Client: The target is an Lrp/AsnC family transcriptional regulator from the TACK group: MLEAFIAVSVRPSSTTDLKRSFSANEKIKEVFYVTGEFDFLMKVEAANTFELAKIIEGLRSQEGVENTVTFIVLEKLK

The starting antibody Fv, with heavy (HC) and light (LC) chains each numbered sequentially, is: VH: QVQLQESGPGLVKPSQTLSLTCSFSGFSVSDSDYIFGWIRQPSGKGLEWLAHIFGSGFIDYNPSLKSRLTISKDTSKNQVSLKITSVTAADTAVYFCARSSEEVPGFDSWGQGTLVTVSS VL: DIQMTQSTSSLSASVGDRVTITCRASQSLLNELNWYQQKPGKAVKLLIYWASDLHSGVPSRFSGSGSGTDYTLTISSLQQEDFATYFCQQNLILPFTFGQGTKLEIK

Here is the predicted structure of the unmutated complex.
Amino acid sequence: MLEAFIAVSVRPSSTTDLKRSFSANEKIKEVFYVTGEFDFLMKVEAANTFELAKIIEGLRSQEGVENTVTFIVLEKLK
Amino acid sequence: QVQLQESGPGLVKPSQTLSLTCSFSGFSVSDSDYIFGWIRQPSGKGLEWLAHIFGSGFIDYNPSLKSRLTISKDTSKNQVSLKITSVTAADTAVYFCARSSEEVPGFDSWGQGTLVTVSS
Amino acid sequence: DIQMTQSTSSLSASVGDRVTITCRASQSLLNELNWYQQKPGKAVKLLIYWASDLHSGVPSRFSGSGSGTDYTLTISSLQQEDFATYFCQQNLILPFTFGQGTKLEIK
């Protein structure tokens, strides 16, 4: 089981639609609308890297998603 | 039976574009459960992953080569292709196509490989 | 990029020997590590995925172990057909990278 955090930047005109879409996506365990370089930060879980890649592909294919950056959790310290 | 077969030019001149095609039988290149990749091996050296394309059409490239690589698929011919522009002698290698899946990560099926030599 | 190191480039052994091939990654892989066998004139063969899972059709004398940065492939009783080159490969982070290979030769 892999855990990952995905930072997502979006086109501003798509923000409302993407808030709704991300909130309804059962593969996304937590999602936050954040300040900074990215617009959303989300936590996902995947059985393996193939499943993780498909989740990322699904995010990048949504209208208005401009960029994703993935942080695979190597160790949970707390 | 799943089979992969590479086809390539054999000999390419420096600065030209190298074009490779992989033909698949036993499954579809549009099957979203699979990823199709290109790996190369220079003579007597290790394997280098070049690119892959998802059954859905999404693409990743090796960043060190990304500016020279184009991977594509042709659903009607059930093929995946790779182009490498501006070739040099460093691109001389055996080129493999391969497949990976969710159930068996890693490249679980490989073609036999095709030698491409870059020479004037 | 994750660097994969196989410290031994060539290893000599006899039929019946127990052989261990090692692979070290420059960072933790979370067991996203595969082992391949390459013989001249043949397609590359997947042996082990997820560090320890035996691929279908691979003889049970092959096994994989390890975690973090250190992984091993073991052949419990070497057979004539096992003389080949063996590669490890990480598939955690793009670009996917391979060890340089360990050639297993007849002693």
């Amino acid at each position: 089981m892999l855990e990952a955090f995905i930072a997502v930047s979006v086109r501003p005109s798509s923000t409302t639609d993407l808030k709704r879409s991300f909130s309804a996506n059962e593969k996304i365990k937590e999602v936050f609308y954040v300040t900074g370089e990215f617009d959303f930060l989300m936590k996902v879980e995947a059985a393996n890297t193939f499943e993780l890649a498909k989740i990322i592909e699904g995010l990048r294919s949504q209208e208005g998603v401009e960029n994703t950056v993935t942080f695979i959790v190597l160790e949970k310290l707390k | 039976q799943v089979q992969l077969q590479e086809s390539g030019p054999g000999l390419v001149k420096p600065s030209q574009t190298l074009s490779l095609t992989c033909s698949f039988s036993g499954f579809s290149v549009s099957d979203s459960d699979y990823i199709f990749g290109w790996i190369r091996q220079p003579s007597g050296k290790g394997l280098e992953w070049l690119a892959h394309i998802f059954g859905s059409g999404f693409i990743d490239y090796n960043p060190s080569l990304k500016s020279r690589l184009t991977i594509s698929k042709d659903t009607s011919k059930n093929q995946v292709s790779l182009k490498i522009t501006s070739v040099t002698a460093a691109d001389t290698a055996v080129y493999f196509c391969a497949r990976s899946s969710e159930e068996v990560p890693g490249f679980d099926s490989w073609g036999q490989g095709t030698l491409v030599t870059v020479s004037s | 990029d994750i660097q994969m190191t196989q410290s031994t480039s060539s290893l000599s052994a006899s039929v019946g020997d127990r052989v261990t091939i090692t692979c070290r990654a420059s960072q933790s892989l979370l067991n996203e590590l595969n082992w391949y066998q390459q013989k001249p004139g043949k397609a590359v063969k997947l042996l082990i995925y997820w560090a320890s899972d035996l691929h279908s059709g691979v003889p049970s004398r092959f096994s994989g172990s390890g975690s973090g940065t250190d992984y091993t492939l073991t052949i419990s009783s070497l057979q004539q057909e096992d003389f080949a080159t063996y590669f490890c490969q990480q598939n955690l982070i793009l670009p996917f990278t391979f060890g340089q290979g360990t050639k297993l030769e007849i002693k």

Consultant: All structures and effects on binding here are computed predictions, plausible but not measured.

Client: What does HC I59V do to binding?

Consultant: Nothing notable; predicted binding holds steady. HC I59, in CDR-H2, has no stable target contact, and the smaller valine only grazes target R60. The starting design remains our reference.

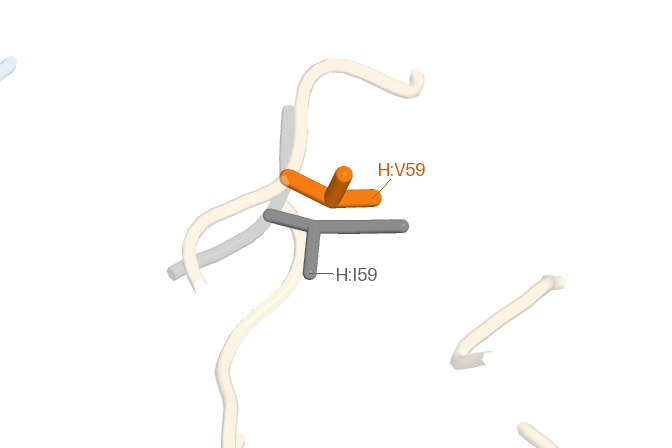
HC I59V, with the old side chain gray and the new one orange; target residues, blue in close-ups, are too distant to appear. Throughout, dashed lines are the polar contacts of just the one model drawn; the description keeps to bonds found in a majority of the models.

Client: Is the effect of HC S32W/D33N on affinity positive, negative, or null?

Consultant: Null, as modelled, so the reference stays. In CDR-H1, HC S32 makes a backbone hydrogen bond to target K54, whereas tryptophan merely brushes target F50 and K54. HC D33 skims those same residues, and asparagine skims only F50. The added bulk finds no firm packing.

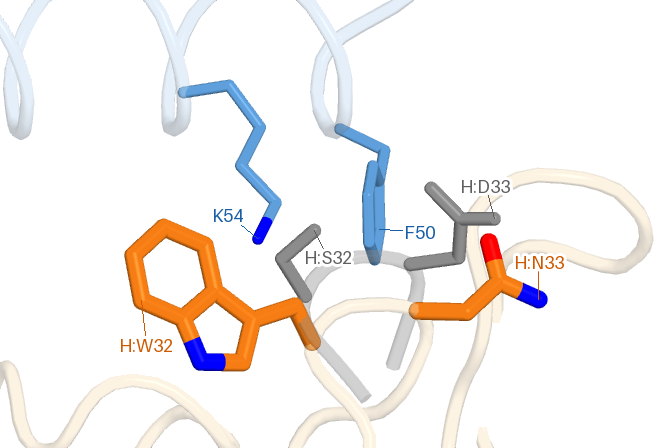
HC S32W/D33N beside target F50 and K54.

Client: Tell me whether HC I59L improves affinity.

Consultant: No, predicted affinity is steady, and the reference is unchanged. Leucine gains a backbone hydrogen bond to target R60 that isoleucine lacks. With valine also neutral, this position seems indifferent among these aliphatic side chains.

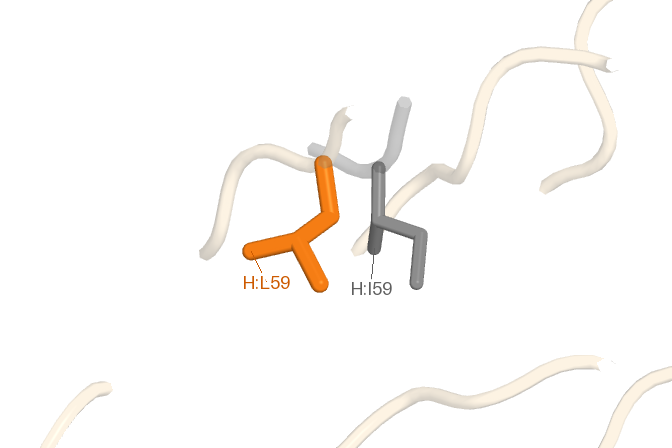
HC I59L, with no target residue near enough to draw.

Client: In your view, is HC D33M/F54N a gain or a loss?

Consultant: Seemingly a large loss in predicted binding, so it is dropped. HC F54, in CDR-H2, rests against A53 on a target helix, while HC D33 is peripheral. The variant cannot be placed reliably on the target. Replacing the aromatic ring with a polar amide may remove important hydrophobic packing, but the mutations are not separated here.

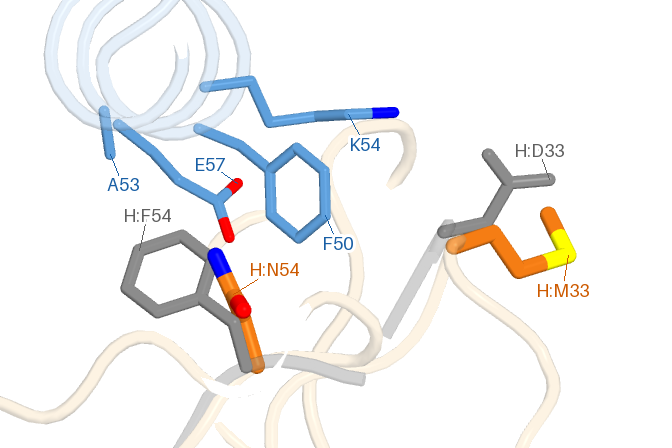
HC D33M/F54N laid onto the reference pose, with target F50, A53, K54 and E57.

Client: What happens to binding with HC F54V/E102Y?

Consultant: It is predicted to weaken sharply, and the reference stands. HC F54 again gives up its ring. HC E102, in CDR-H3, lies against target F50 and near the like charge of target E51. Tyrosine would remove that repulsion, yet no dependable binding arrangement emerges. Either mutation could be responsible.

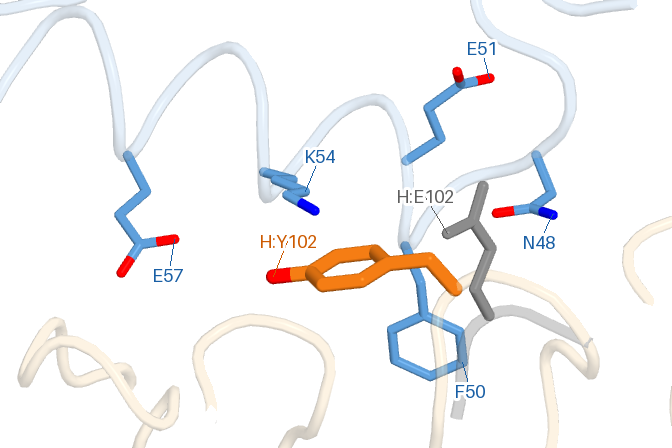
HC E102Y with target N48, F50, E51, K54 and E57.

Client: Is HC P105N positive, negative, or null for affinity?

Consultant: Positive in the prediction, and this variant becomes the reference. HC P105, in CDR-H3, makes no lasting contact. Asparagine nestles against target N48 and F50 and hydrogen-bonds to target T49, so its small amide appears well suited to the polar start of this helix.

Elsewhere, HC F54 gains packing with target F50, HC E102 forms a salt bridge with target K54, and LC E32 bonds to the backbone of target T49. LC N91 loses a hydrogen bond to that threonine but keeps its backbone bond.

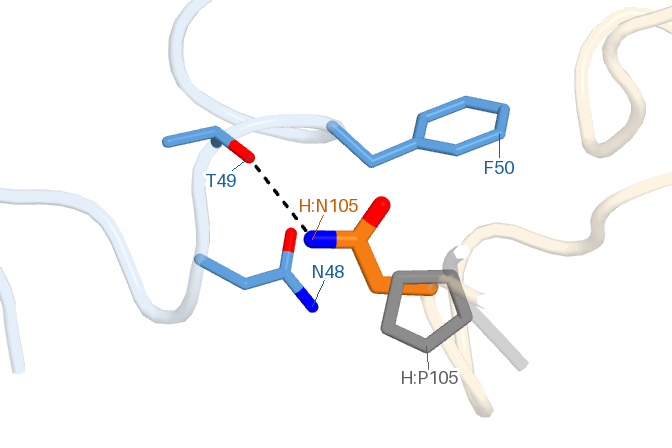
HC P105N with target N48, T49 and F50.

Client: Does HC S32E/I35A improve affinity?

Consultant: Yes, computed affinity improves, and both mutations join the reference. HC S32 by now only grazes target F50 and K54; glutamate restores the backbone hydrogen bond to K54. Also in CDR-H1, alanine at HC 35 keeps isoleucine's packing against target F50. An acid near the lysine may help, as may less bulk beside the ring, but neither mutation can be credited alone.

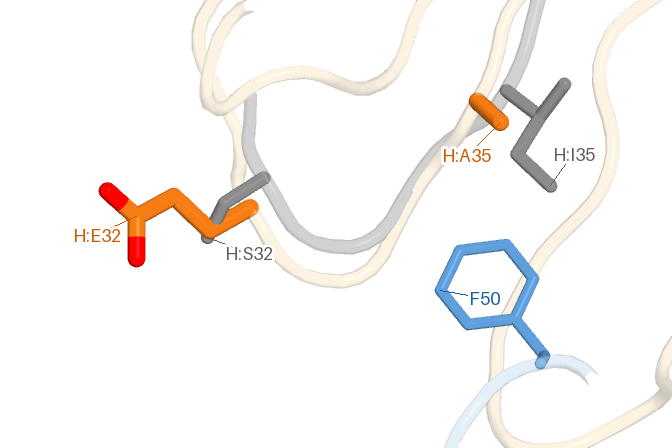
HC S32E/I35A with target F50.

Client: Is HC Y34I/LC E32T a gain or a loss?

Consultant: A large predicted loss, so it is set aside. HC 34 hardly meets target F50 with either side chain. LC E32, in CDR-L1, packs against target N48 and T49 and hydrogen-bonds to the side chain and backbone of T49. The shorter threonine holds no stable contact.

HC E32 also loses its bond to target K54, and packing disappears between HC E102 and target E51 and between HC N105 and target F50. Lost reach at LC 32 is the likelier cause, though HC Y34I may contribute.

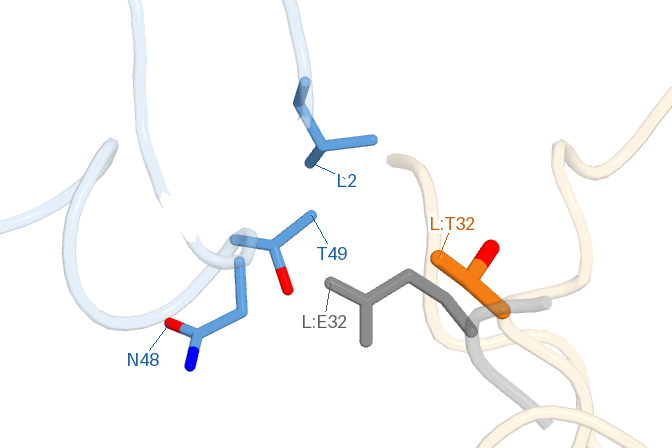
LC E32T with target L2, N48 and T49.

Client: What does HC F54T do to binding?

Consultant: It greatly weakens modelled binding, and the reference keeps phenylalanine. The ring lies against target F50 and A53, whereas the threonine variant has no convincing placement. This mutation isolates the position and agrees with the asparagine and valine variants: the patch seems to need a large hydrophobic partner.

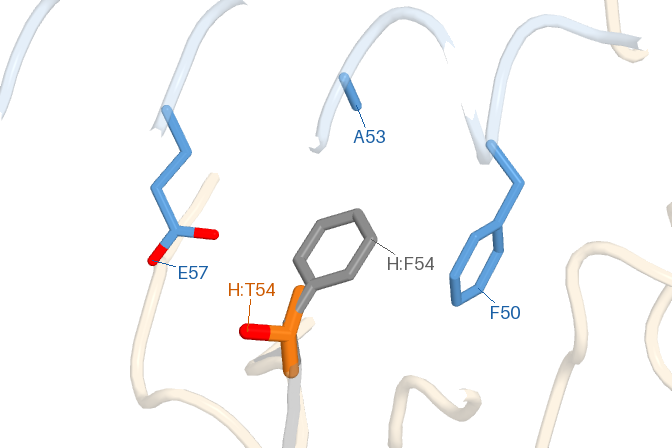
HC F54T laid onto the reference pose, with target F50, A53 and E57.

Client: Is the effect of HC S101I positive, negative, or null?

Consultant: Null for expected affinity, so serine stays. Either side chain at this CDR-H3 position only skims target F50. Neighbouring HC E102 adds packing against target K54, without evident benefit.

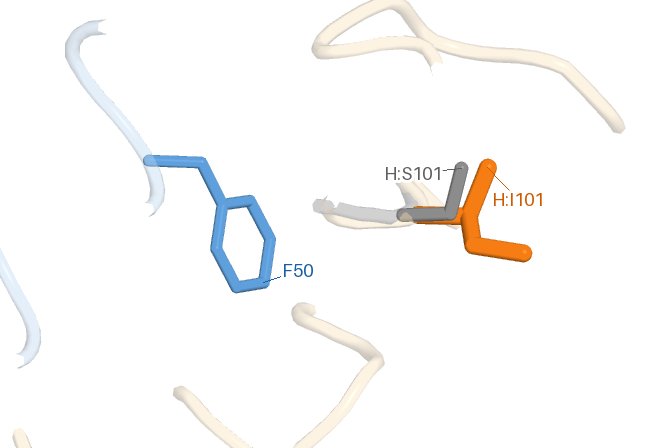
HC S101I with target F50.

Client: Tell me whether LC L30M/E32Y improves affinity.

Consultant: No, predicted affinity drops steeply, and neither mutation is kept. Methionine at LC 30 preserves leucine's contacts with target L2 and L74. Tyrosine at LC 32 packs against target L2, N48 and T49 but lacks glutamate's hydrogen bonds to T49. HC E102 also loses its backbone bond to target N48 and its packing with target E51, while HC N105 stops packing against N48. Together with the threonine variant, this suggests that the hydrogen bonds of LC E32 matter, although neither variant changes it alone.

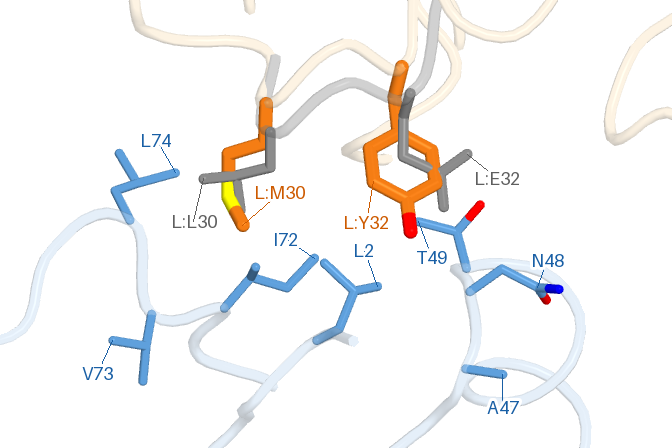
LC L30M/E32Y with target residues including L2, N48, T49 and L74.

Client: Would you call HC E102S/LC L30F a gain or a loss?

Consultant: A heavy loss, by prediction, leaving the reference as it is. HC E102 makes a backbone hydrogen bond to target N48, packs against target F50 and E51, and pairs with target K54. LC L30 sits against target L2 and L74. The variant's placement is too uncertain to show new contacts. Serine cannot supply the salt bridge, and phenylalanine might crowd the leucines; either could explain it.

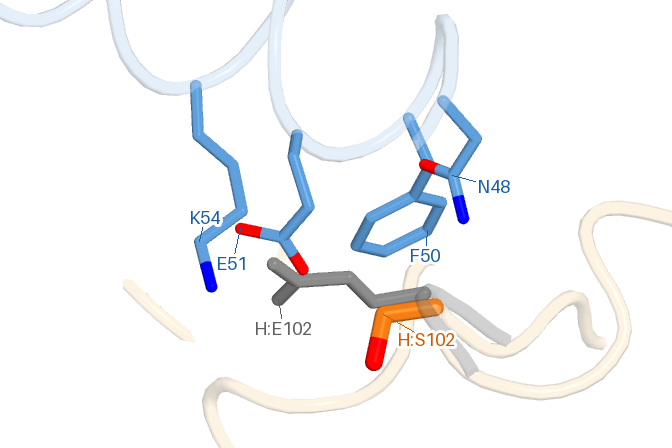
HC E102S with target N48, F50, E51 and K54.

Client: How does HC S56H affect binding?

Consultant: It is expected to weaken binding severely, so it is discarded. HC S56, in CDR-H2, hydrogen-bonds to target E57, and with histidine no reliable complex emerges. The ring may be too large for a space that suits a hydroxyl.

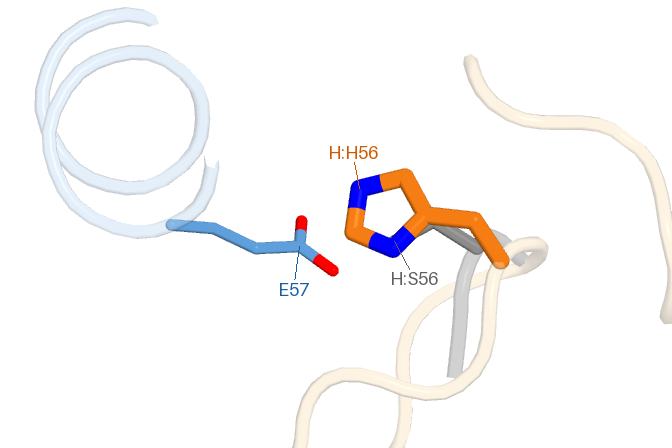
HC S56H laid onto the reference pose, with target E57.

Client: Is HC N105P positive, negative, or null?

Consultant: Strongly negative for computed affinity, so asparagine stays. Returning to proline removes this position's hydrogen bond to target T49 and its packing with target N48 and F50. LC E32 also loses its packing with N48 and its bond to the T49 backbone, and HC E102 no longer rests against target E51. Asparagine thus appears to support its neighbours' contacts as well as making its own.

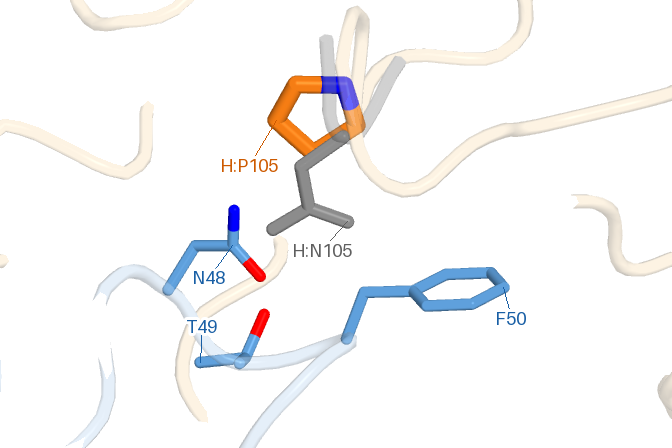
HC N105P with target N48, T49 and F50.

Client: Does HC D60Q/LC N91V improve affinity?

Consultant: Yes, predicted affinity improves, making this the reference. HC D60, in CDR-H2, pairs with target R60 in the starting design but has no stable contact by this stage; glutamine just brushes target A53. In CDR-L3, valine at LC 91 retains asparagine's backbone hydrogen bond to target T49.

The new packing is elsewhere: HC F54 and HC E102 against target K54, and HC F58 against target A53. The interface may settle more snugly, but the mutated residues' own contacts do not explain the gain or show which is responsible.

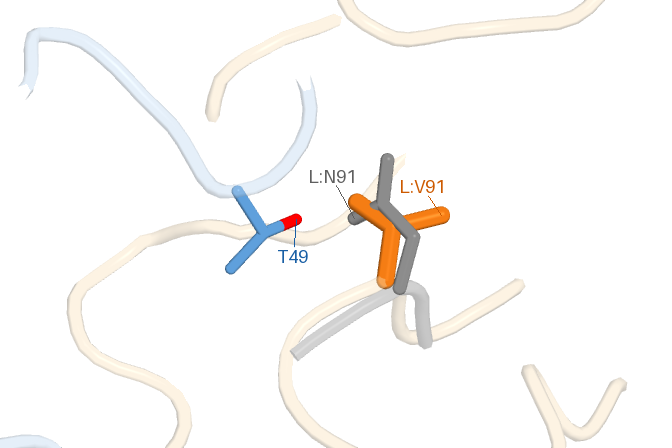
LC N91V with target T49.

Client: Is HC E32T/LC W50Q a gain or a loss?

Consultant: Seemingly neither; the prediction is a wash, and the reference stays. Threonine at HC 32 keeps the backbone bond to target K54, which evidently needs no acidic side chain. In CDR-L2, LC W50 leans on target N48, while glutamine only grazes target A47 and N48. HC E102 also loses its packing with target K54. These changes appear tolerable together.

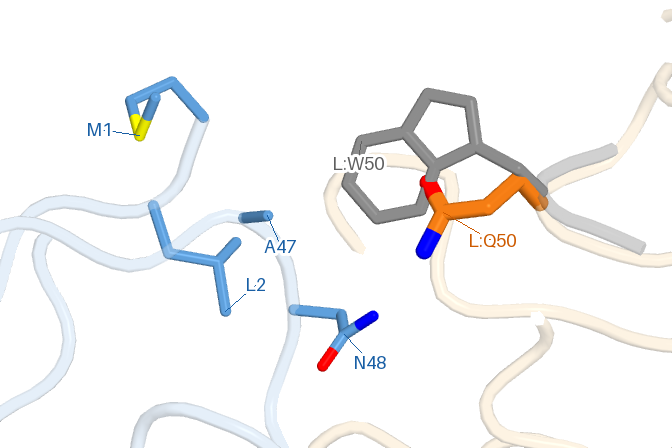
LC W50Q with target M1, L2, A47 and N48.

Client: Which design is best overall?

Consultant: The one carrying HC S32E/I35A/D60Q/P105N and LC N91V. It is predicted to bind far better than the start, with a confidently modelled interface. Its sequence is: VH: QVQLQESGPGLVKPSQTLSLTCSFSGFSVSDEDYAFGWIRQPSGKGLEWLAHIFGSGFIQYNPSLKSRLTISKDTSKNQVSLKITSVTAADTAVYFCARSSEEVNGFDSWGQGTLVTVSS VL: DIQMTQSTSSLSASVGDRVTITCRASQSLLNELNWYQQKPGKAVKLLIYWASDLHSGVPSRFSGSGSGTDYTLTISSLQQEDFATYFCQQVLILPFTFGQGTKLEIK

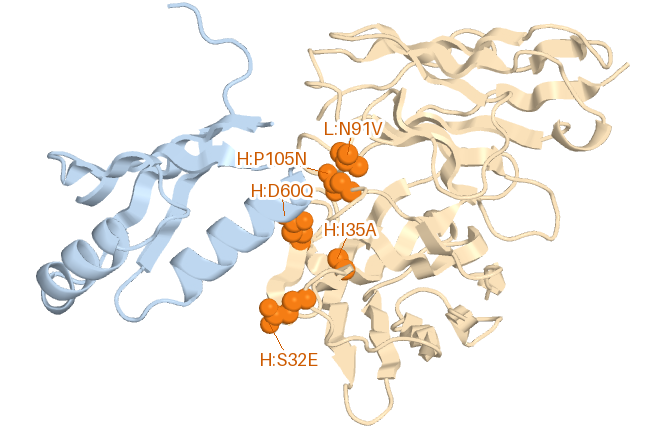
The final complex, with the target pale blue, the binder pale orange, and side chains that differ from the start as orange spheres.

Client: What does this target want from a binder?

Consultant: The predictions favor polar partners around target N48 and T49: a small amide at HC 105, a glutamate at LC 32, and a backbone hydrogen bond from LC 91, where valine serves. Along the target helix, they favor an aromatic ring at HC 54 against F50, A53 and K54, flanked by HC F58 and a compact HC A35. Acids suit target K54, which forms salt bridges with HC E102 and HC D33 in the final design. LC L30 and LC L92 cover the hydrophobic target residues L2, L74 and I72.

Individually, threonine at HC 54, proline at HC 105 and histidine at HC 56 are strongly disfavored, although the HC S56 hydrogen bond is not among the final contacts. Paired mutations also argue against replacing LC E32 or HC E102. The predictions leave more freedom at HC 32, HC 59, HC 101 and LC 50.